# An antibody Fv against an Asticcacaulis tail protein

This site on the Asticcacaulis tail protein poses a problem of mixed chemistry. A helix lined with aspartates runs into a nonpolar stretch and then into lysine and arginine, so a binder faces opposite charges with greasy surface between them. All structures and binding outcomes here are computational estimates, and none has been measured.

Target sequence: METQTVTLSAPIKRGDNEITELTLRKPKGGELRGLSMAQIQMGDVNTHITLIPRIASPVVTEQDMAAMESDDLADVIDTAVGFFMTKAARGLLRNPSTN

Starting Fv, the initial working design: VH: QVQLQQWGAGLLKPSETLSLTCGVYGESLDKNAYSWVRQPPGKRLEWIGEIRLEPFAFYHPSLKSRVTISLDMSKNQFSLNLTSVTAADTAVYFCARLTRVLFPSNDPWGQGTLVTVSS VL: DIQMTQSPSFVSASVGDRVTITCRASQGYVDFFAWYQQKPGKAPKLVIYAADILESGVPSRFSGSGSGTEFTLTISSLQPEDFATYYCQHRFKRTSFGQGTKLEIK

This is the structural model for those sequences.
Amino acid sequence: METQTVTLSAPIKRGDNEITELTLRKPKGGELRGLSMAQIQMGDVNTHITLIPRIASPVVTEQDMAAMESDDLADVIDTAVGFFMTKAARGLLRNPSTN
Amino acid sequence: QVQLQQWGAGLLKPSETLSLTCGVYGESLDKNAYSWVRQPPGKRLEWIGEIRLEPFAFYHPSLKSRVTISLDMSKNQFSLNLTSVTAADTAVYFCARLTRVLFPSNDPWGQGTLVTVSS
Amino acid sequence: DIQMTQSPSFVSASVGDRVTITCRASQGYVDFFAWYQQKPGKAPKLVIYAADILESGVPSRFSGSGSGTEFTLTISSLQPEDFATYYCQHRFKRTSFGQGTKLEIK
């Protein structure tokens, strides 16, 4: 199972402990349910606040995501988007270089 | 076709703030990410940061404390502010649209602005 | 953050030569990678995107290849106008550029 890790500059608090790192796994169909692939691929913040809790370890909530510092949130979102930036995904992308 | 043009002061004293503006022509800012890149004389290209719509700016960690990138949707422009400059900030500064997710459309760049920091 | 290591730093070659430039990325799950050509006093120009797709208007002697952590730019028959500095770039997160390869014609 493909996973990628993200180190948080501002830890998420959990009692006396802190979450300093999130591990994201590549989303499966179940995790994508109800979400727009176009919005996932473009990095839409609201879409990713919903998606990331479905694929992250340790467990984080939508509230945790919504409270995240903006540059940490961008790192986490971009990591999730990266699962769709492969040669295998190329057939779903259009070249915007014309007209 | 998309074109970027940039302007701002090119000669600064130490401790001043660098301020550059980039106008975007031929597309709206609302669907893309826009970047600033610099190149010190004789050295590599150095990415400074980018800004996305829903103003969401993302900076190189070494510059984060001094840099702000902003959008002006009414003028279809974006800007760079870099505070507390030193001689190490002397470089040619470029604005660019560097699409991160989808295939780029020719990757338009501004013409470049030489910024010199001297005493 | 993804660091790019580009080699060689400098190439001296003749018109008609085949030239290959290599770039290695510190992480490898993203294949969206670009090559730029930059001439003195000018902004960089895109040559290759998505690792191996030629930008519109770029001569067919330019090609890109690679995936994961290693990517190459090849010029199959060097022309005088190809004299420039070449940069690789990943198109992911806090993007970064390789240090450049200066290509000079003998």

Numbering runs sequentially along each chain. Binder residues are marked heavy or light, and all others belong to the target.

## The CDR3 loops and the basic edge

The first variant combines heavy p.Pro104Ile, light p.Phe32Tyr and light p.Lys93Phe. Heavy Pro104 has no stable contact, light Phe32 rests on Met85 and Thr86, and light Lys93 lies against Asp78 and hydrogen-bonds to Thr79. The call is that predicted binding is down. No reliable pose emerges, and the three effects cannot be separated.

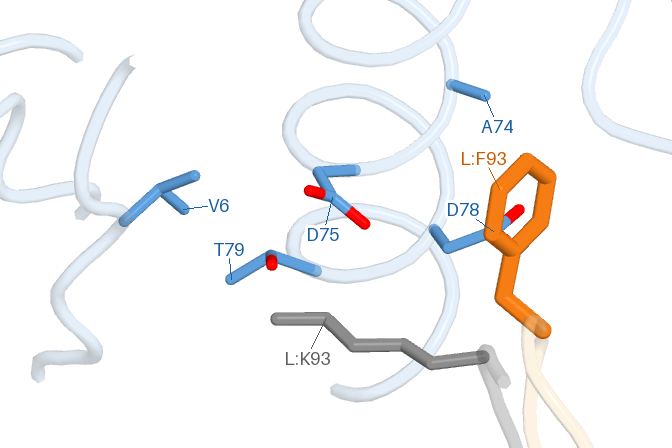
Light p.Lys93Phe is overlaid on the earlier pose near Asp75, Asp78 and Thr79, with the old side chain gray, the new one orange and the target blue. Only one of the repeated predictions is pictured each time, with dashes for its possible hydrogen bonds; the text goes by what most predictions agree on, which may be fewer bonds.

Light p.Lys93Phe is next paired with heavy p.Ser105Asp, at a serine with no lasting contact. In the model, the pair seems to diminish affinity sharply, and the pose is again uncertain. Both variants put a ring in place of a positive charge beside aspartates, a plausible but unisolated cause.

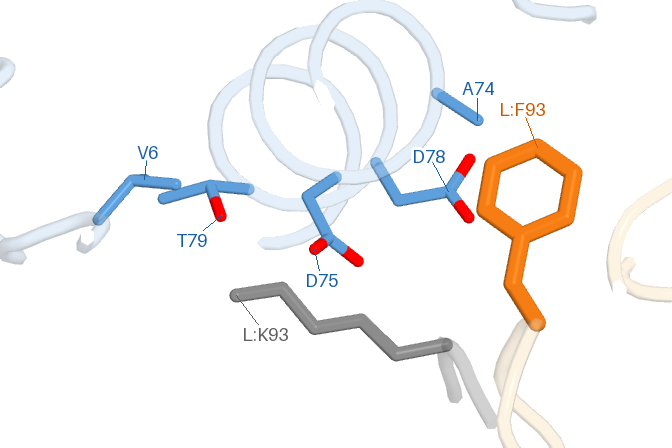
Light p.Lys93Phe is overlaid on the earlier pose beside Ala74, Asp75, Asp78 and Thr79.

Heavy p.Arg52Val, p.Val101Ser and p.Phe103Tyr come together. Heavy Arg52 forms a salt bridge with Asp78, heavy Val101 has no regular partner, and heavy Phe103 touches Leu93 and Arg94. With these mutations, the binder is predicted to bind much more loosely. There is no dependable pose to read, though valine cannot form that salt bridge.

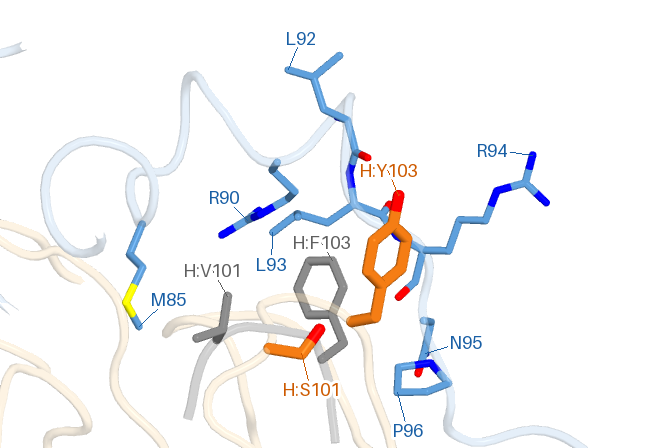
Heavy p.Phe103Tyr and p.Val101Ser are overlaid on the earlier pose, with Met85, Leu93 and Arg94.

Light p.Ile53Phe alone replaces a residue lying against Arg90. The computed call is that binding is down. The ring may be too bulky here, but without a trustworthy pose the contacts cannot say.

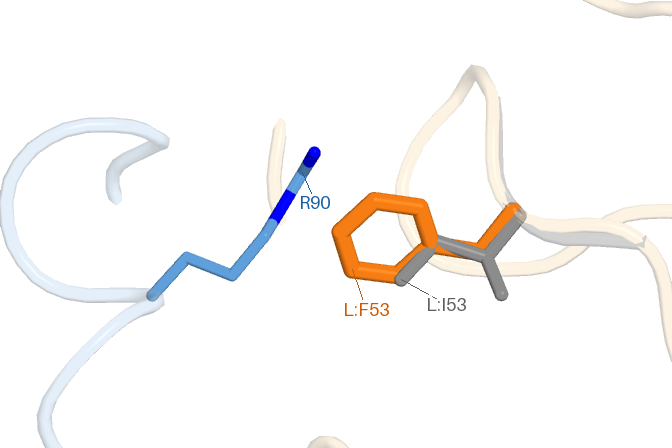
Light p.Ile53Phe is overlaid on the earlier pose beside Arg90.

## The acidic helix and its flanks

Another variant joins heavy p.Phe56Leu, heavy p.Val101Tyr and light p.Lys93Arg. Heavy Phe56 covers Ser70, Leu73 and Ala74, heavy Val101 is unengaged, and light Lys93 meets Asp78 and Thr79. The combination seems to enhance predicted affinity and becomes the working design.

Heavy Leu56 keeps the same partners. Heavy Tyr101 reaches Gln41, Met42, Gly43 and Val81 and hydrogen-bonds to Asp78, while light Arg93 forms a salt bridge with Asp75. The backbones of heavy Ala57 and Tyr59 gain bonds to Ser70 and Asp71, although light Asp31 loses its backbone bond to Met85. Broader packing and better charge pairing probably share the credit.

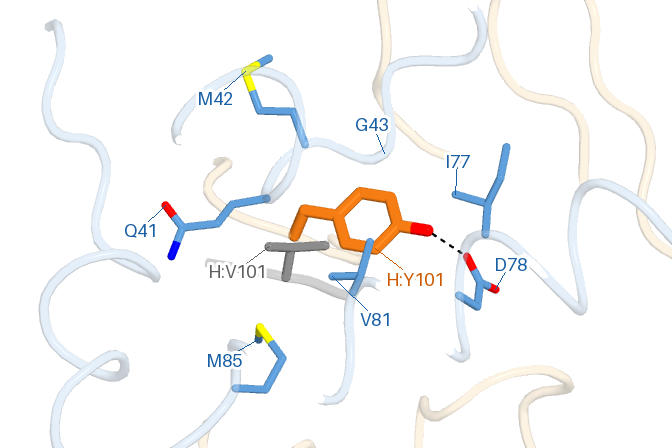
Heavy p.Val101Tyr is shown with Gln41, Met42, Gly43, Asp78 and Val81.

Heavy p.Arg52Lys alters only the residue bridging to Asp78. With lysine, the binder is expected to bind far more loosely, and no reliable pose is found. Since charge is conserved, arginine's reach and flat, multi-donor guanidinium group probably matter.

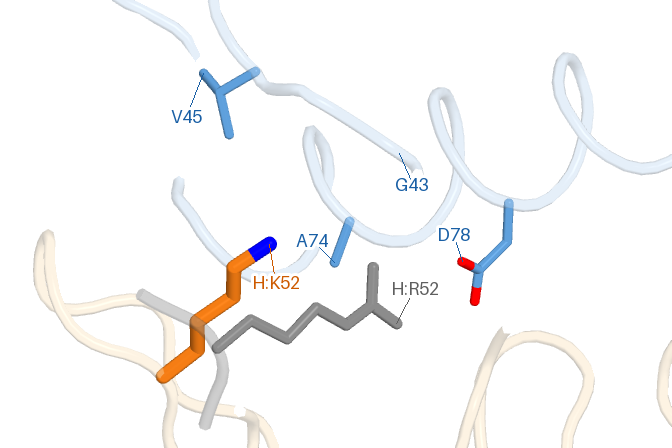
Heavy p.Arg52Lys is shown with Val45, Ala74 and Asp78.

Heavy p.Arg100Val comes with light p.Tyr49Phe and p.Asp52Asn. Heavy Arg100 pairs with Asp78 and light Asp52 with Arg90, while light Tyr49 has no consistent contact. The prediction is that binding is steeply down. None of the new residues holds a contact, so losing two salt bridges is the likely cost.

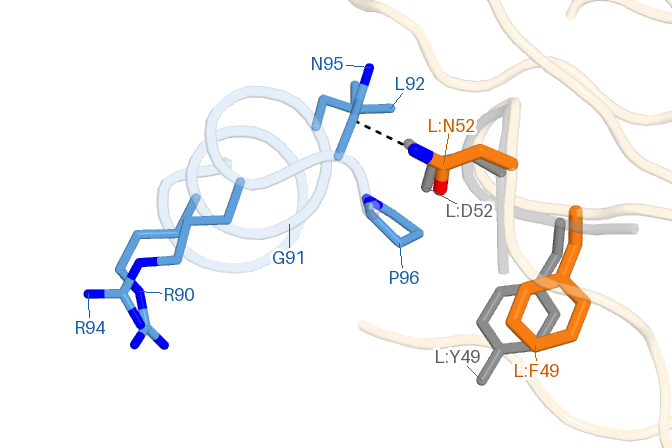
Light p.Asp52Asn and p.Tyr49Phe are shown with Arg90 and Arg94.

Heavy p.Tyr59Leu and p.Tyr101Phe accompany light p.Asp31Pro. Heavy Tyr59 bonds to Asp71 through its backbone, heavy Tyr101 bonds to Asp78 amid its packing, and light Asp31 grazes Met85 and Lys87. The set seems to diminish modelled affinity. Heavy Phe101 keeps most of the packing but loses Asp78, heavy Leu59 disengages, and light Pro31 settles on Gly82 and Met85 as the pose moves. The missing hydroxyl may contribute, but it is not tested alone.

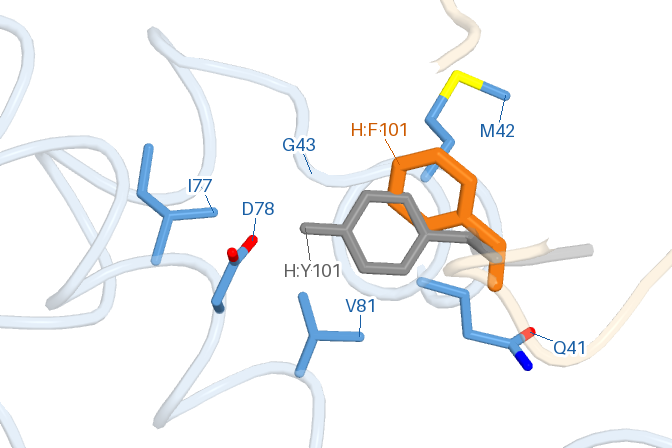
Heavy p.Tyr101Phe is shown with Gln41, Met42, Asp78 and Val81.

Tyrosines enter through heavy p.Leu56Tyr, light p.Val30Tyr and light p.Asp52Tyr. The old residues respectively cover Ser70, Leu73 and Ala74, rest on Gly82 and Met85, and pair with Arg90. So changed, the binder is predicted to hold the target much more loosely. The pose shifts, heavy Tyr56 lies on Val45 and Leu73, and both light tyrosines only brush the target. Light Asp31 takes over the Arg90 bridge, but the rings may be too large for the earlier fit.

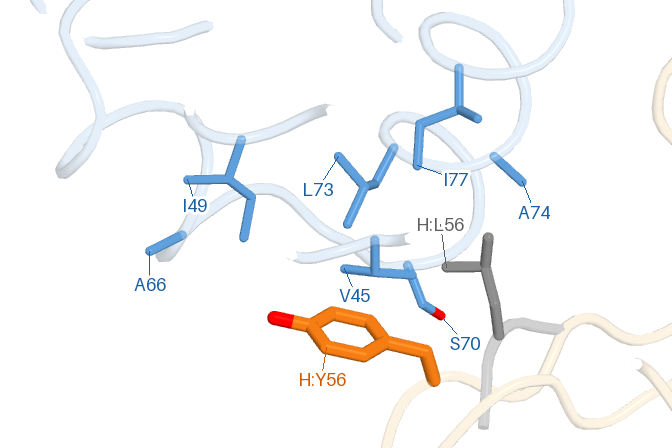
Heavy p.Leu56Tyr is shown with Val45, Ser70, Leu73 and Ala74.

## Light CDR3 and its surroundings

Light p.Arg93Ser alone replaces the arginine paired with Asp75. The modelled call is that binding is down. Serine hydrogen-bonds to Asp75 and, through its backbone, to Asp78, but the pose shifts and heavy-chain bonds to Asp71 and Ser9 disappear. A short neutral donor apparently cannot replace the long charged one.

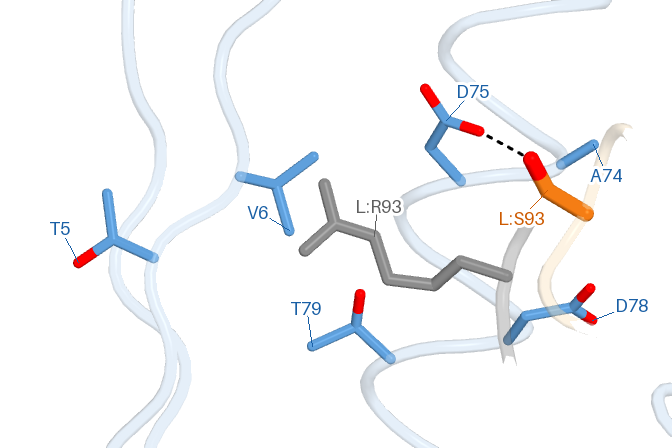
Light p.Arg93Ser is shown with Ala74, Asp75 and Asp78.

Heavy p.Tyr101Val with light p.Arg93His changes the ring spanning Gln41 to Gly43, Asp78 and Val81, along with the arginine at Asp75. The pair seems to cut computed affinity severely. Valine reaches only Gln41, and histidine touches Asp75 without a salt bridge. Both losses probably count.

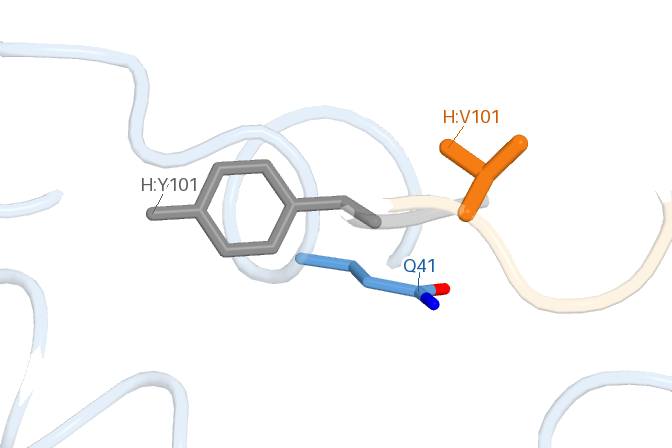
Heavy p.Tyr101Val is shown beside Gln41, with the earlier binder overlaid on the new pose.

Heavy p.Glu54Asp joins light p.Phe92His and p.Arg94Tyr. Heavy Glu54 touches Val45, light Phe92 touches Thr79, and light Arg94 bridges to both Asp71 and Asp75. This variant is expected to bind far more loosely. Its pose is unresolved, so the loss of the double bridge is only a suspect.

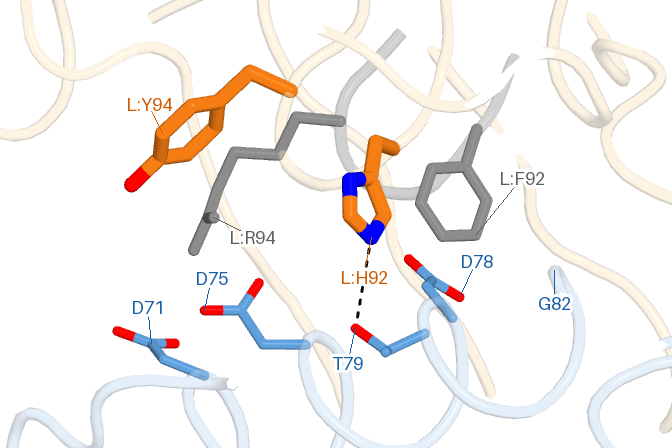
Light p.Phe92His and p.Arg94Tyr are shown with Asp71, Asp75 and Thr79.

Heavy p.Tyr59Leu, light p.Val30His and light p.Arg93Lys change residues that contact Asp71, the Gly82–Met85 patch and Asp75, respectively. The call is for lower predicted binding. Leucine only grazes Asp71, histidine keeps just Met85, and lysine bonds through its backbone to Asp78 without bridging to Asp75. Light Tyr29 also leaves Phe83. Charge alone may be insufficient at light 93, though the other mutations confound this.

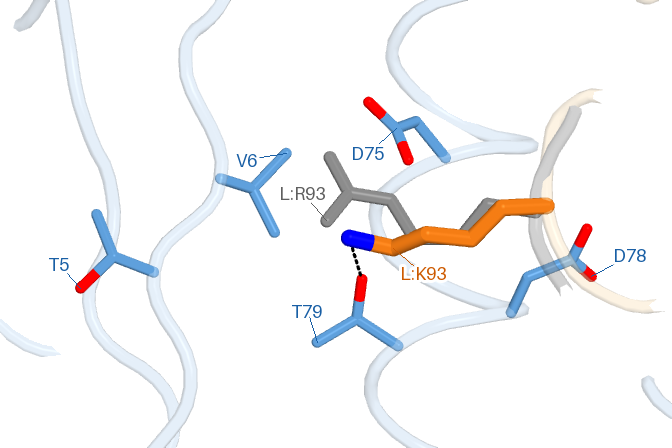
Light p.Arg93Lys is shown with Asp75, Asp78 and Thr79.

Light p.Val30Asn and p.Arg93Thr replace the valine on Gly82 and Met85 and the arginine at Asp75. Together they seem to diminish modelled affinity greatly. In a shifted pose, asparagine barely reaches Asp78, while threonine touches Ala74 and bonds to Asp78. Losing nonpolar packing probably compounds the missing salt bridge.

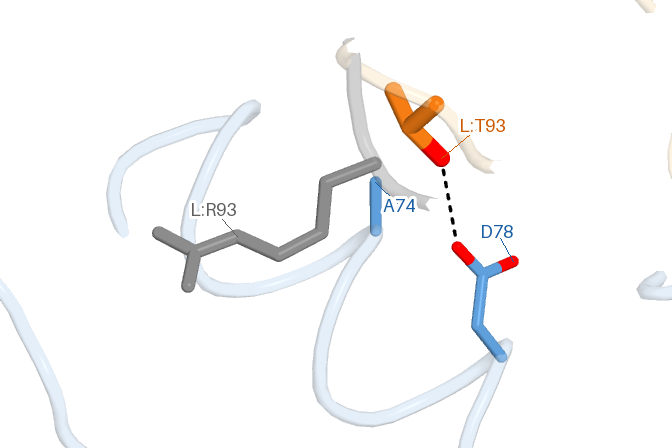
Light p.Arg93Thr is shown with Ala74 and Asp78, with the earlier binder overlaid on the new pose.

## The Met85 patch and Ser70

Heavy p.Leu102Phe is paired with light p.Thr95Pro. Heavy Leu102 skims Met42, Leu93, Asn95 and Pro96, and light Thr95 has no stable contact. With both adopted, the binder is predicted to bind more tightly, and this becomes the working design. The ring lies against Gln41, Met85, Arg90 and Leu93, plausibly filling space that leucine leaves open. Proline stays off the target but could help by stiffening its loop.

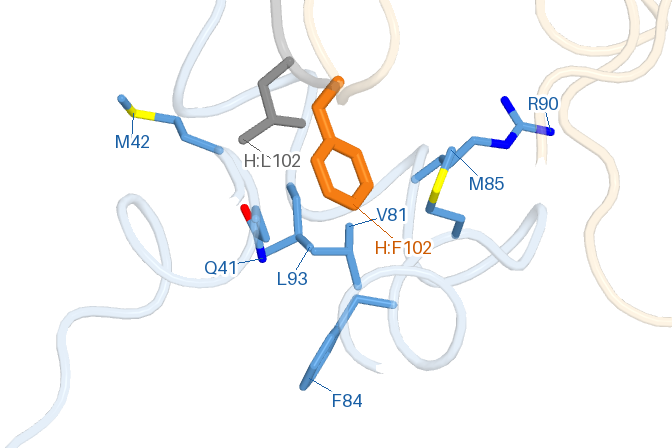
Heavy p.Leu102Phe is shown with Gln41, Met85, Arg90 and Leu93.

Heavy p.Ala57Thr changes a residue whose backbone bonds to Ser70. The computed call is that binding is up, and the mutation is kept. Threonine retains that bond and adds another to Ser70 through its side chain, which likely explains the gain.

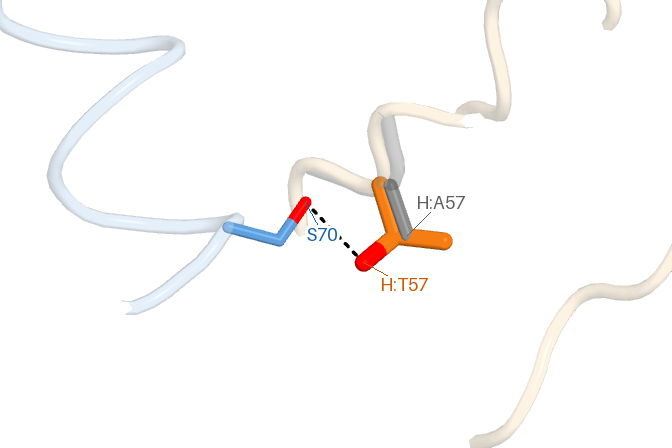
Heavy p.Ala57Thr is shown with Ser70.

## The whole interface

The best design carries heavy p.Phe56Leu, p.Ala57Thr, p.Val101Tyr and p.Leu102Phe with light p.Lys93Arg and p.Thr95Pro. It is predicted to bind far better than the start, with a confidently modelled interface.

Final Fv: VH: QVQLQQWGAGLLKPSETLSLTCGVYGESLDKNAYSWVRQPPGKRLEWIGEIRLEPLTFYHPSLKSRVTISLDMSKNQFSLNLTSVTAADTAVYFCARLTRYFFPSNDPWGQGTLVTVSS VL: DIQMTQSPSFVSASVGDRVTITCRASQGYVDFFAWYQQKPGKAPKLVIYAADILESGVPSRFSGSGSGTEFTLTISSLQPEDFATYYCQHRFRRPSFGQGTKLEIK

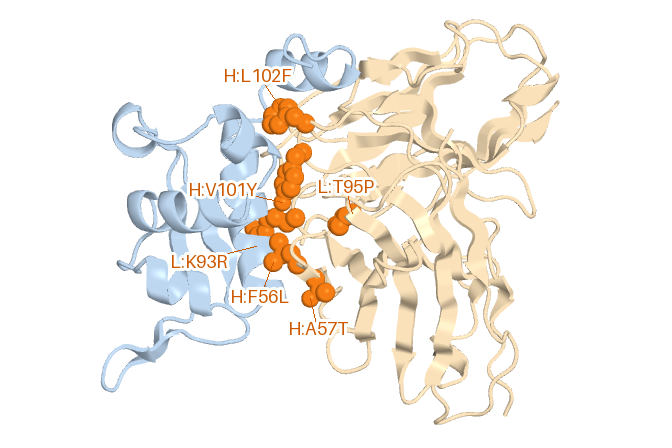
The final complex shows the target in pale blue, the binder in pale orange and the changed side chains as orange spheres.

## What the target wants

The predictions favor arginines along the acidic helix: heavy 52 and 100 at Asp78, light 93 at Asp75, and light 94 at Asp71 and Asp75. Single mutations support heavy 52 and light 93 most directly. At the basic edge, light Asp31 and Asp52 pair with Arg90 and Lys87 in the final model.

Favored packing comes from tyrosine at heavy 101, which also bonds to Asp78, phenylalanine at heavy 102 against Met85, and compact aliphatic residues at heavy 56 and light 30. Threonine at heavy 57 suits Ser70.

The models argue against replacing those arginines, even with lysine at heavy 52, and against phenylalanine at light 53. On evidence from combined mutations only, they also disfavor shrinking heavy 101, neutralizing light 52, and putting bulky or polar residues at light 30.